The target is the HTH-type transcriptional regulator LeuO from Enterobacteriaceae.

Target sequence: MAKLYELKKFDLNLLVVFECIYQHLSISQAARTLFITPSAVSQSLQRLRNQLNDPLFIRSGKGMSPTTLAVNLHRHLEKKPQPAGADD

Starting binder sequence: SPPPTFPPELLEAVQRLLSASPEEREEEARRLRAAAEGANRELLQIMARVLRFLIRLARKIDSPELREYIELAEQALEIVEEVDEEKAAQ

In silico complex, binder last:
């Protein structure tokens, strides 16, 4: 069951930035898509990292790889609408 | 056409609608539609995913304090999805 403090934890801005990073696996590409600076993207990611106590994305060669928590968060975000009481 | 816009315009417009008083609702919905028209489809689809997640979470909490939030978030989602669908037809 979801709780009110969980809703307060998930800032809309941070989730949009997260999903954009996930789609591109690149801070610079996410910044271009979001039309903000790479620094602003990095700041948003750091806030979300602090909230979830997880790096979410780690360096992998020249790019990034999502952590297990990031994969799970992405799955929740892409989840299609379901009947009430069916999940989570 | 103008280049797609995204934070602050689209994100700000969604946040303003979510905080709108009854008197502000129609104007903020119009602003959101205009901002969505200027956004690319990737941004609209990401915004829709985030709104669906937040609505789903708020519904599970099932609190009277969240009733207006859910109504406004559903309105925002409808606008974003409608504009995305219109762009798909172009």
């Amino acid at each position: 069951m979801a709780k009110l403090y969980e809703l307060k934890k998930f800032d809309l801005n941070l989730l949009v930035v997260f999903e954009c990073i996930y789609q591109h696996l690149s801070i610079s590409q996410a910044a271009r898509t979001l039309f903000i600076t790479p620094s602003a993207v990095s700041q948003s990611l750091q806030r979300l990292r602090n909230q979830l106590n997880d790096p979410l994305f780690i360096r992998s060669g020249k790019g990034m790889s999502p952590t297990t928590l990031a994969v799970n968060l992405h799955r929740h975000l892409e989840k299609k609408p379901q009947p009430a009481g069916a999940d989570d | 056409s103008p280049p797609p816009t995204f934070p602050p315009e689209l994100l700000e417009a969604v946040q303003r609608l979510l905080s709108a008083s009854p008197e502000e609702r129609e104007e903020e919905a119009r602003r959101l539609r205009a901002a969505a028209e200027g956004a690319n489809r990737e941004l609209l689809q990401i915004m829709a995913r985030v709104l669906r997640f937040l609505i789903r979470l708020a519904r599970k909490i099932d609190s009277p304090e969240l009733r207006e939030y859910i109504e406004l978030a559903e309105q925002a989602l409808e606008i974003v999805e409608e504009v995305d669908e219109e762009k798909a037809a172009q």

All structures and binding effects described here are predicted by computation, and none has been measured.

The first variant, F53S, is expected to reduce affinity sharply. In the starting design, Phe53 on the binder's helix 3 rests against the target's Phe10, Leu15, His76 and Leu77. With serine there, the binder can no longer be placed reliably on the target. A small polar side chain probably cannot replace an aromatic ring in this largely hydrophobic pocket. The starting sequence remains the working design.

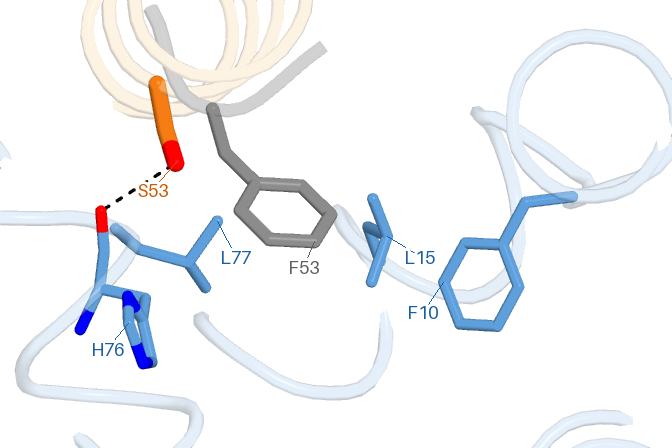
F53S beside target Phe10, Leu15, His76 and Leu77, with the old side chain in gray, the new one in orange and target residues in blue. These views use one predicted model apiece and draw its polar contacts as dashes; the text goes by what most predictions agree on, which may be fewer bonds.

P7A+R49K ranks better than the starting design. On binder helix 1, Pro7 has no lasting contact, whereas Ala7 lies against target Leu34 and forms a backbone-to-backbone hydrogen bond with it. Unlike proline, alanine has a backbone NH to donate. On helix 3, Lys49 keeps the salt bridge that Arg49 makes to target Glu19 and adds one to Glu78. Binder Phe6 also settles against target Phe35. Either mutation could account for the gain, and both enter the working design.

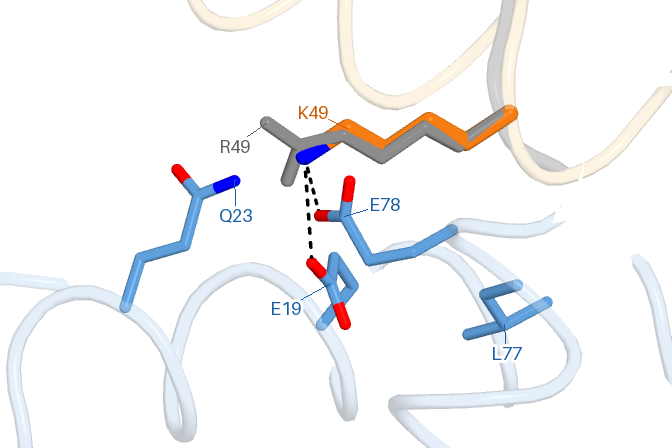
R49K with target Glu19, Gln23, Leu77 and Glu78.

K49R+L54A+Y69L is computed to be unfavorable. Back at binder position 49, arginine pairs with target Glu19 and touches Leu77 but loses Glu78. Further along helix 3, shortening Leu54 to alanine gives up packing against target Leu12 and leaves only glancing contact with Leu4 and Leu7. Position 69, on helix 4, has no stable contact as either residue. The binder also shifts, and its Gln15 meets target Lys9. Both the lost salt bridge and the lost hydrophobic bulk are plausible causes, and the variant is dropped.

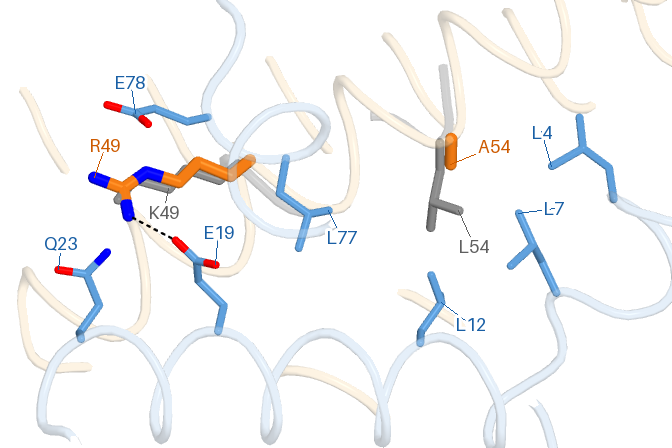
K49R+L54A with target Leu4, Leu7, Leu12, Glu19, Gln23, Leu77 and Glu78.

L66A ranks about level with the working design. Leu66 on binder helix 4 leans on target Leu4, which alanine hardly reaches. Other contacts rearrange: binder Tyr69 picks up target Leu4, and binder Val14 and Met47 meet target Leu12 as binder Leu54 leaves it. These neighbors may make up for the smaller side chain. The mutation is not adopted here.

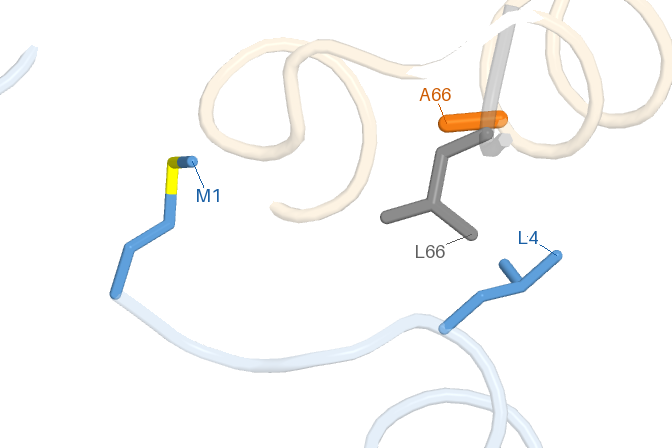
L66A near target Met1 and Leu4.

The helix 1 pair L11V+V14R is expected to hurt. Binder Leu11 covers target Leu12 and Asn13, while the shorter valine reaches only Leu12. Binder Val14 grazes that same leucine, and arginine in its place finds no steady partner. Losing Asn13 or putting a charge beside a hydrophobic patch could explain the result, despite a new contact between binder Ile61 and target Leu7. Neither mutation is kept.

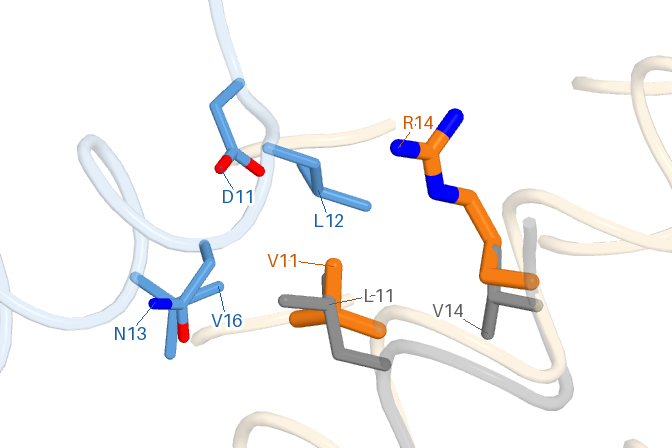
L11V+V14R with target Asp11, Leu12, Asn13 and Val16.

K60E+Y69W is computed to be roughly neutral. Lys60, at the end of binder helix 3, only brushes target Asp88, and glutamate makes no lasting contact. Neither tyrosine nor tryptophan at position 69 engages the target steadily. Elsewhere, binder Glu42 loses a hydrogen bond to target Thr33. The tolerated charge reversal suggests that position 60 contributes little, and the working design stays as it is.

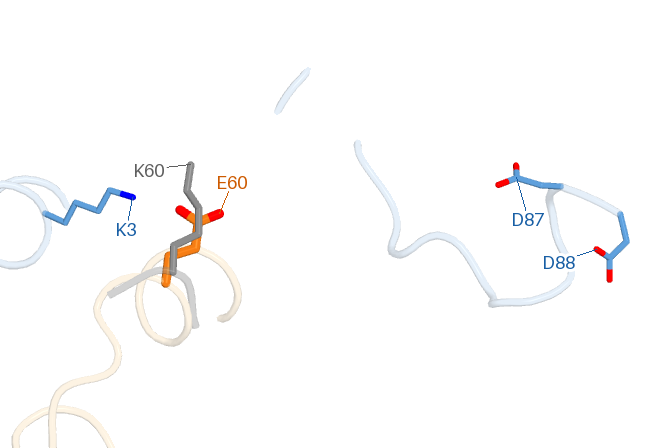
K60E near target Lys3, Asp87 and Asp88.

With K49H, the binder ranks far worse. Its Lys49 forms salt bridges with target Glu19 and Glu78. Histidine instead sits against target Leu77 and Glu78 and hydrogen-bonds to the Leu77 backbone. Binder Met47 and Ile61 gain hydrophobic contacts, while binder Glu42 loses its bond to target Thr33. Histidine is shorter than lysine and mostly uncharged at neutral pH, so this single mutation suggests that the acidic site needs a well-placed positive charge more than extra packing. Lys49 stays.

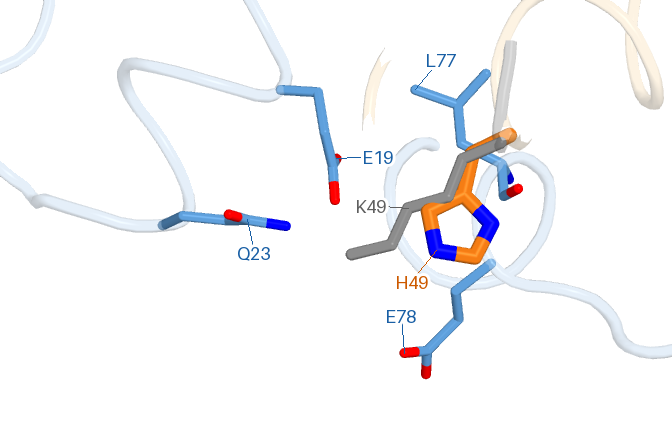
K49H with target Glu19, Gln23, Leu77 and Glu78.

V50I+R56E, both on helix 3, is computed to be strongly unfavorable. Binder Ile50 keeps valine's contacts with target Leu12, Leu15 and Val16 and extends to Leu77. Binder Arg56 hydrogen-bonds to the backbone of target His76 and Lys79, whereas glutamate cannot donate such bonds and only skims Lys79. Target Leu12 also exchanges binder Leu54 for Val14 as a partner. Crowding at position 50, the new negative charge at 56, or both may be responsible, and the pair is discarded.

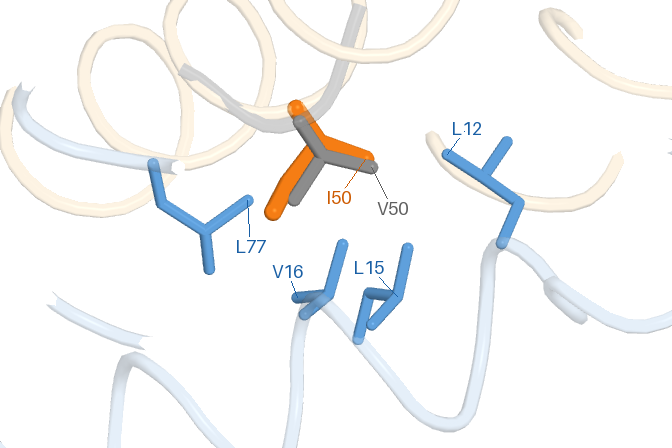
V50I among target Leu12, Leu15, Val16 and Leu77.

V50A is expected to leave affinity about unchanged. Alanine retains target Leu15 but lets go of Leu12 and Val16. Meanwhile, binder Val14 and Met47 close in on target Leu12, and binder Leu54 reaches target Phe10. The surrounding hydrophobic side chains appear able to compensate for a smaller residue here. The working design keeps Val50.

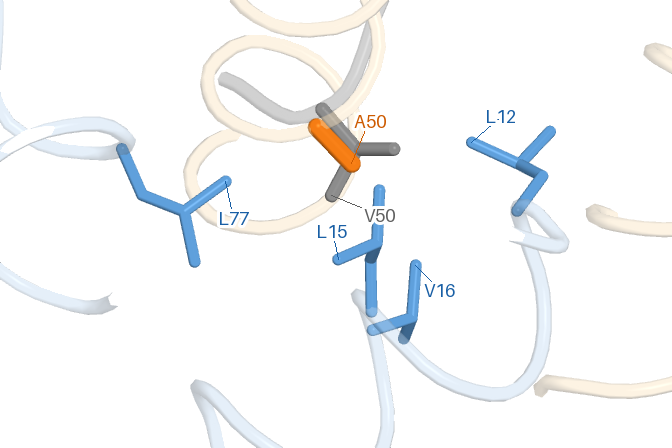
V50A among target Leu12, Leu15, Val16 and Leu77.

F6S is expected to enhance affinity. Position 6 lies in the loop before binder helix 1, and both phenylalanine and serine rest against target Phe35, so the contacts do not explain the gain. A small polar residue may simply suit this loop better than a bulky ring. Ser6 joins the working design.

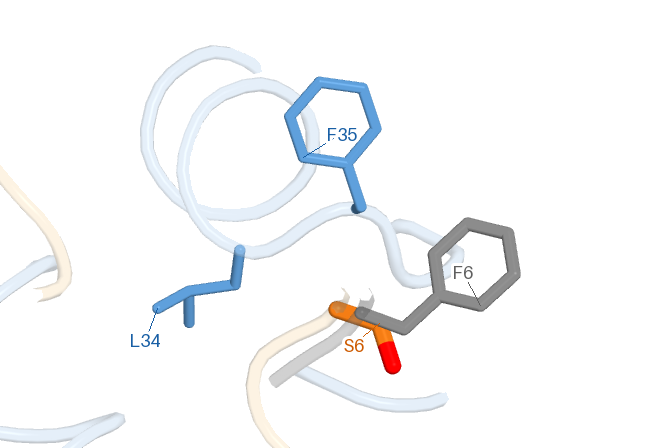
F6S beside target Leu34 and Phe35.

L54F ranks about the same as the updated working design. Leu54 on binder helix 3 touches target Leu7 and Leu12, and phenylalanine keeps these while reaching Phe10 and Leu15 as well. This hydrophobic surface seems to have room for a ring, but touching more residues brings no predicted advantage. Leucine is retained.

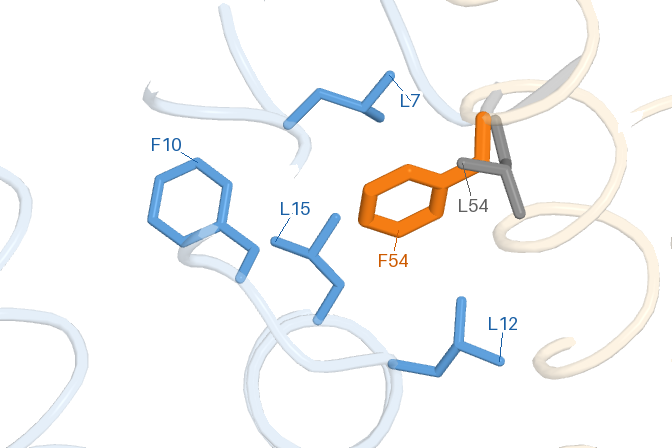
L54F with target Leu7, Phe10, Leu12 and Leu15.

N40L+E42W+Y69F is expected to hurt substantially. Binder Asn40, in the loop before helix 3, hydrogen-bonds to the backbone of target Thr33, and leucine trades that bond for contact with target Phe35. On helix 3, Trp42 loses glutamate's hydrogen bond to target His24, although it bonds to Gln23 and spreads over Cys20, Gln23, His24 and Thr33. Binder Tyr69 now lies against target Leu7 and Lys8 in the working design, and phenylalanine holds neither. Binder Lys49 also loses its packing against target Glu19. The original polar interactions may be worth more than the added bulk, though no single mutation can be blamed. All are rejected.

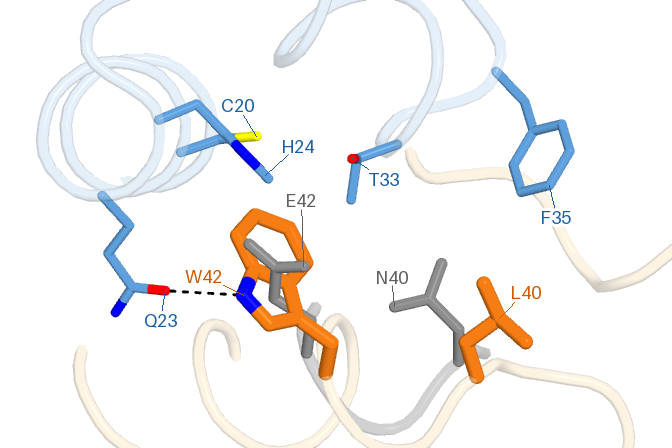
N40L+E42W with target Cys20, Gln23, His24, Thr33 and Phe35.

R59M is expected neither to help nor to hurt. Arg59, late in binder helix 3, makes only marginal contact with target Pro81, and methionine has no steady partner. There is apparently little to lose at this edge of the interface, and the working design is unchanged.

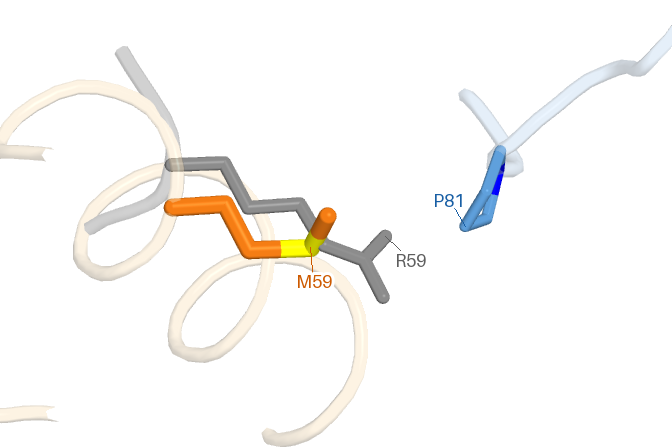
R59M near target Pro81.

E42Q+K49R+A58F, all on helix 3, ranks worse. Binder Gln42 keeps the hydrogen bond to target His24 and adds bonds to Gln23 and Thr33. Binder Phe58 presses against target Leu7, which alanine scarcely reaches. Arg49, however, pairs only with target Glu19 and gives up Glu78. That loss is a plausible cause, consistent with K49H, although the other mutations may have costs that their contacts do not reveal. The variant is set aside.

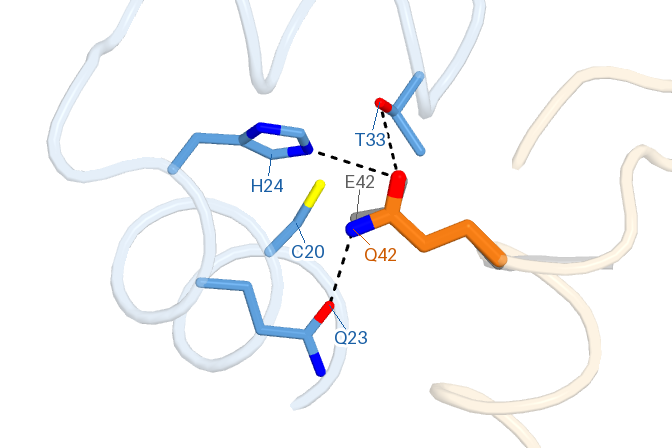
E42Q with target Cys20, Gln23, His24 and Thr33.

S6I+K49Y+R56S is expected to reduce affinity greatly. Binder Ile6 loses serine's contact with target Phe35. Tyr49 forms none of lysine's salt bridges and merely grazes target Glu19, Gln23 and Leu77, while Ser56 loses arginine's bonds to the backbone of target His76 and Lys79. The binder moves on the target, and its Val14 meets target Leu12. Releasing several separate attachment points together probably explains the size of the drop, and nothing is carried forward.

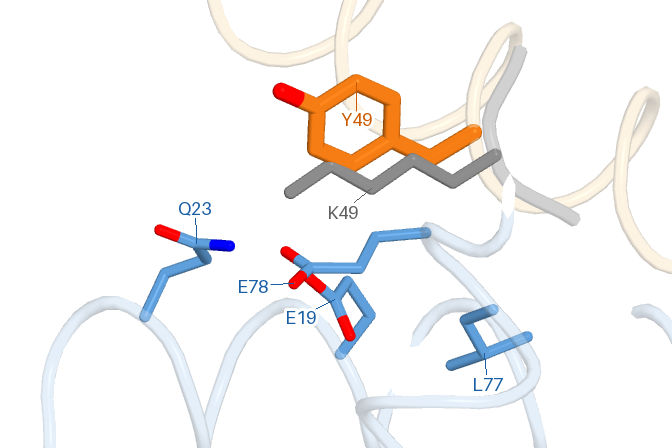
K49Y with target Glu19, Gln23, Leu77 and Glu78.

The combination P8V+E42K+R56Q is computed to be unfavorable. Pro8 on binder helix 1 sits against target Ile36, which valine only brushes. Binder Lys42 keeps contact with target Thr33 but loses His24, plausibly because lysine cannot accept a hydrogen bond as glutamate does. Gln56 replaces arginine's backbone bonds with faint contacts along target Lys79 to Gln82. Binder Val14 and Met47 gain target Leu12, while Lys49 loses packing against target Glu19. Each mutation gives something up, so the cause remains open, and the working design stands.

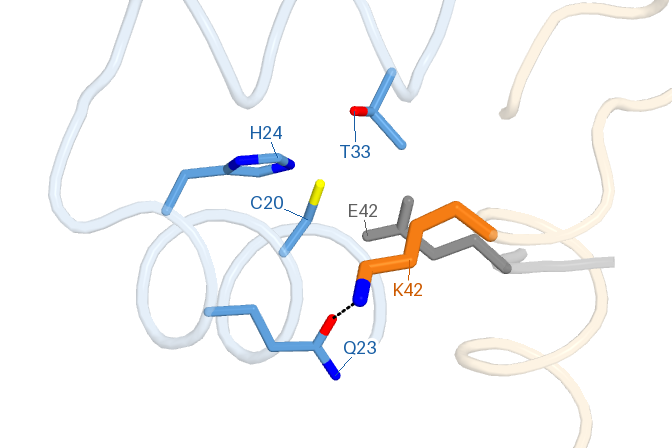
E42K with target Cys20, Gln23, His24 and Thr33.

K49F+V50Y+R59E ranks far worse. No dependable binding arrangement is predicted, so only the old contacts can guide an explanation. Phenylalanine cannot reproduce the salt bridges from binder Lys49 to target Glu19 and Glu78. Tyrosine may be too large for the space that binder Val50 occupies against target Leu12, Leu15 and Val16. Binder Arg59 hardly reaches target Pro81, making its replacement a less likely cause. The variant is dropped.

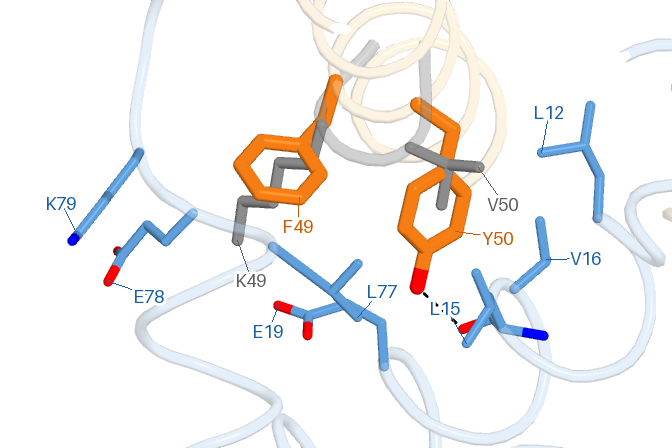
K49F+V50Y with target Leu12, Leu15, Val16, Glu19, Leu77, Glu78 and Lys79.

L11S+S21T+L66A is computed to be favorable. On binder helix 1, Ser11 gives up leucine's contact with target Leu12 but stays against Asn13 and hydrogen-bonds to it. Loop position 21 has no steady contact before or after. On helix 4, Ala66 keeps target Leu4 and loses Leu7. Binder Val14 and Met47 take up target Leu12 as binder Val50 leaves it, and binder Ile61 gains target Leu4. Since L66A alone is about neutral in an earlier background, the new hydrogen bond is an appealing explanation, but no variant isolates it. All three mutations enter the working design.

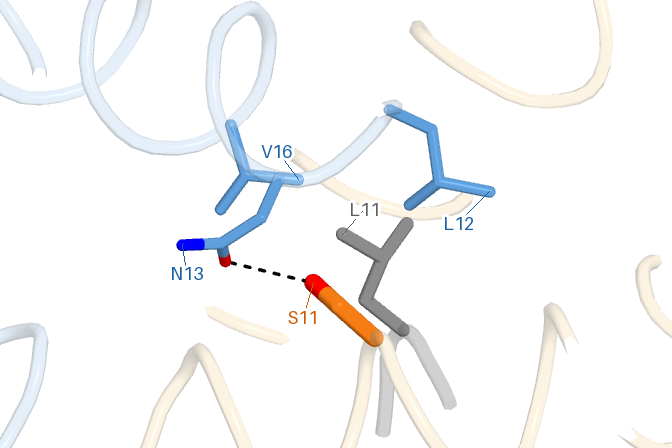
L11S beside target Leu12, Asn13 and Val16.

L18S+R56Q is computed to make little difference. Leu18 on binder helix 1 only skims target Leu12, and serine has no lasting contact. Gln56 loses arginine's bonds to the backbone of target His76 and Lys79, retaining just a light touch on Lys80 and Pro81. Binder Tyr69 also leaves target Leu7. Those backbone bonds therefore seem dispensable in this background, which cautions against blaming their loss alone for the earlier drops involving position 56. Neither mutation is adopted.

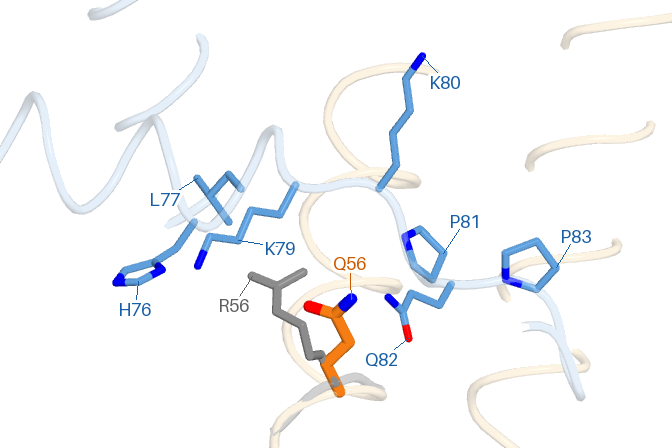
R56Q with target His76, Leu77, Lys79, Lys80, Pro81, Gln82 and Pro83.

The best design overall carries F6S+P7A+L11S+S21T+R49K+L66A. It ranks far better than the start, and its interface is predicted with confidence.

Final binder sequence: SPPPTSAPELSEAVQRLLSATPEEREEEARRLRAAAEGANRELLQIMAKVLRFLIRLARKIDSPEAREYIELAEQALEIVEEVDEEKAAQ

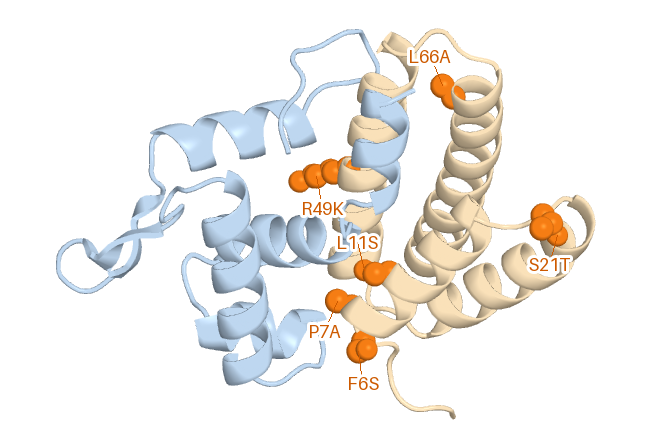
The whole final complex, with the target in pale blue, the binder in pale orange and side chains that differ from the start as orange spheres.

Against LeuO, the predictions favor a binder whose helix 3 combines a hydrophobic face with a well-placed positive charge. The clearest preferences are for phenylalanine at binder position 53, against target Leu15, His76 and Leu77, and lysine at 49, between target Glu19 and Glu78. Serine at 53 or histidine at 49 is enough to cause a large predicted loss, and arginine at 49 misses Glu78 wherever it appears.

Around these anchors, binder Ile46, Met47, Val50, Leu54 and Leu57 cover the hydrophobic surface formed by target Leu7, Leu12, Leu15 and Val16. Nonpolar residues suit this region, with some freedom in size: alanine is tolerated at 50 and phenylalanine at 54. Larger residues at 50 occur only in much poorer variants, though always alongside other mutations.

Near the binder's N-terminus, the predictions favor small residues: serine at 6 and, with less certain individual credit, alanine at 7 for a backbone bond to target Leu34 and serine at 11 for a bond to target Asn13. They also lean toward keeping binder Asn40 and Glu42 as polar partners for target Thr33 and His24, while positions 59, 60 and 66 appear more forgiving and 56 can accept glutamine. The main things to avoid are removing the ring at 53, replacing the lysine at 49, and giving up the polar contacts at 40 and 42 for bulk that merely touches more of the target.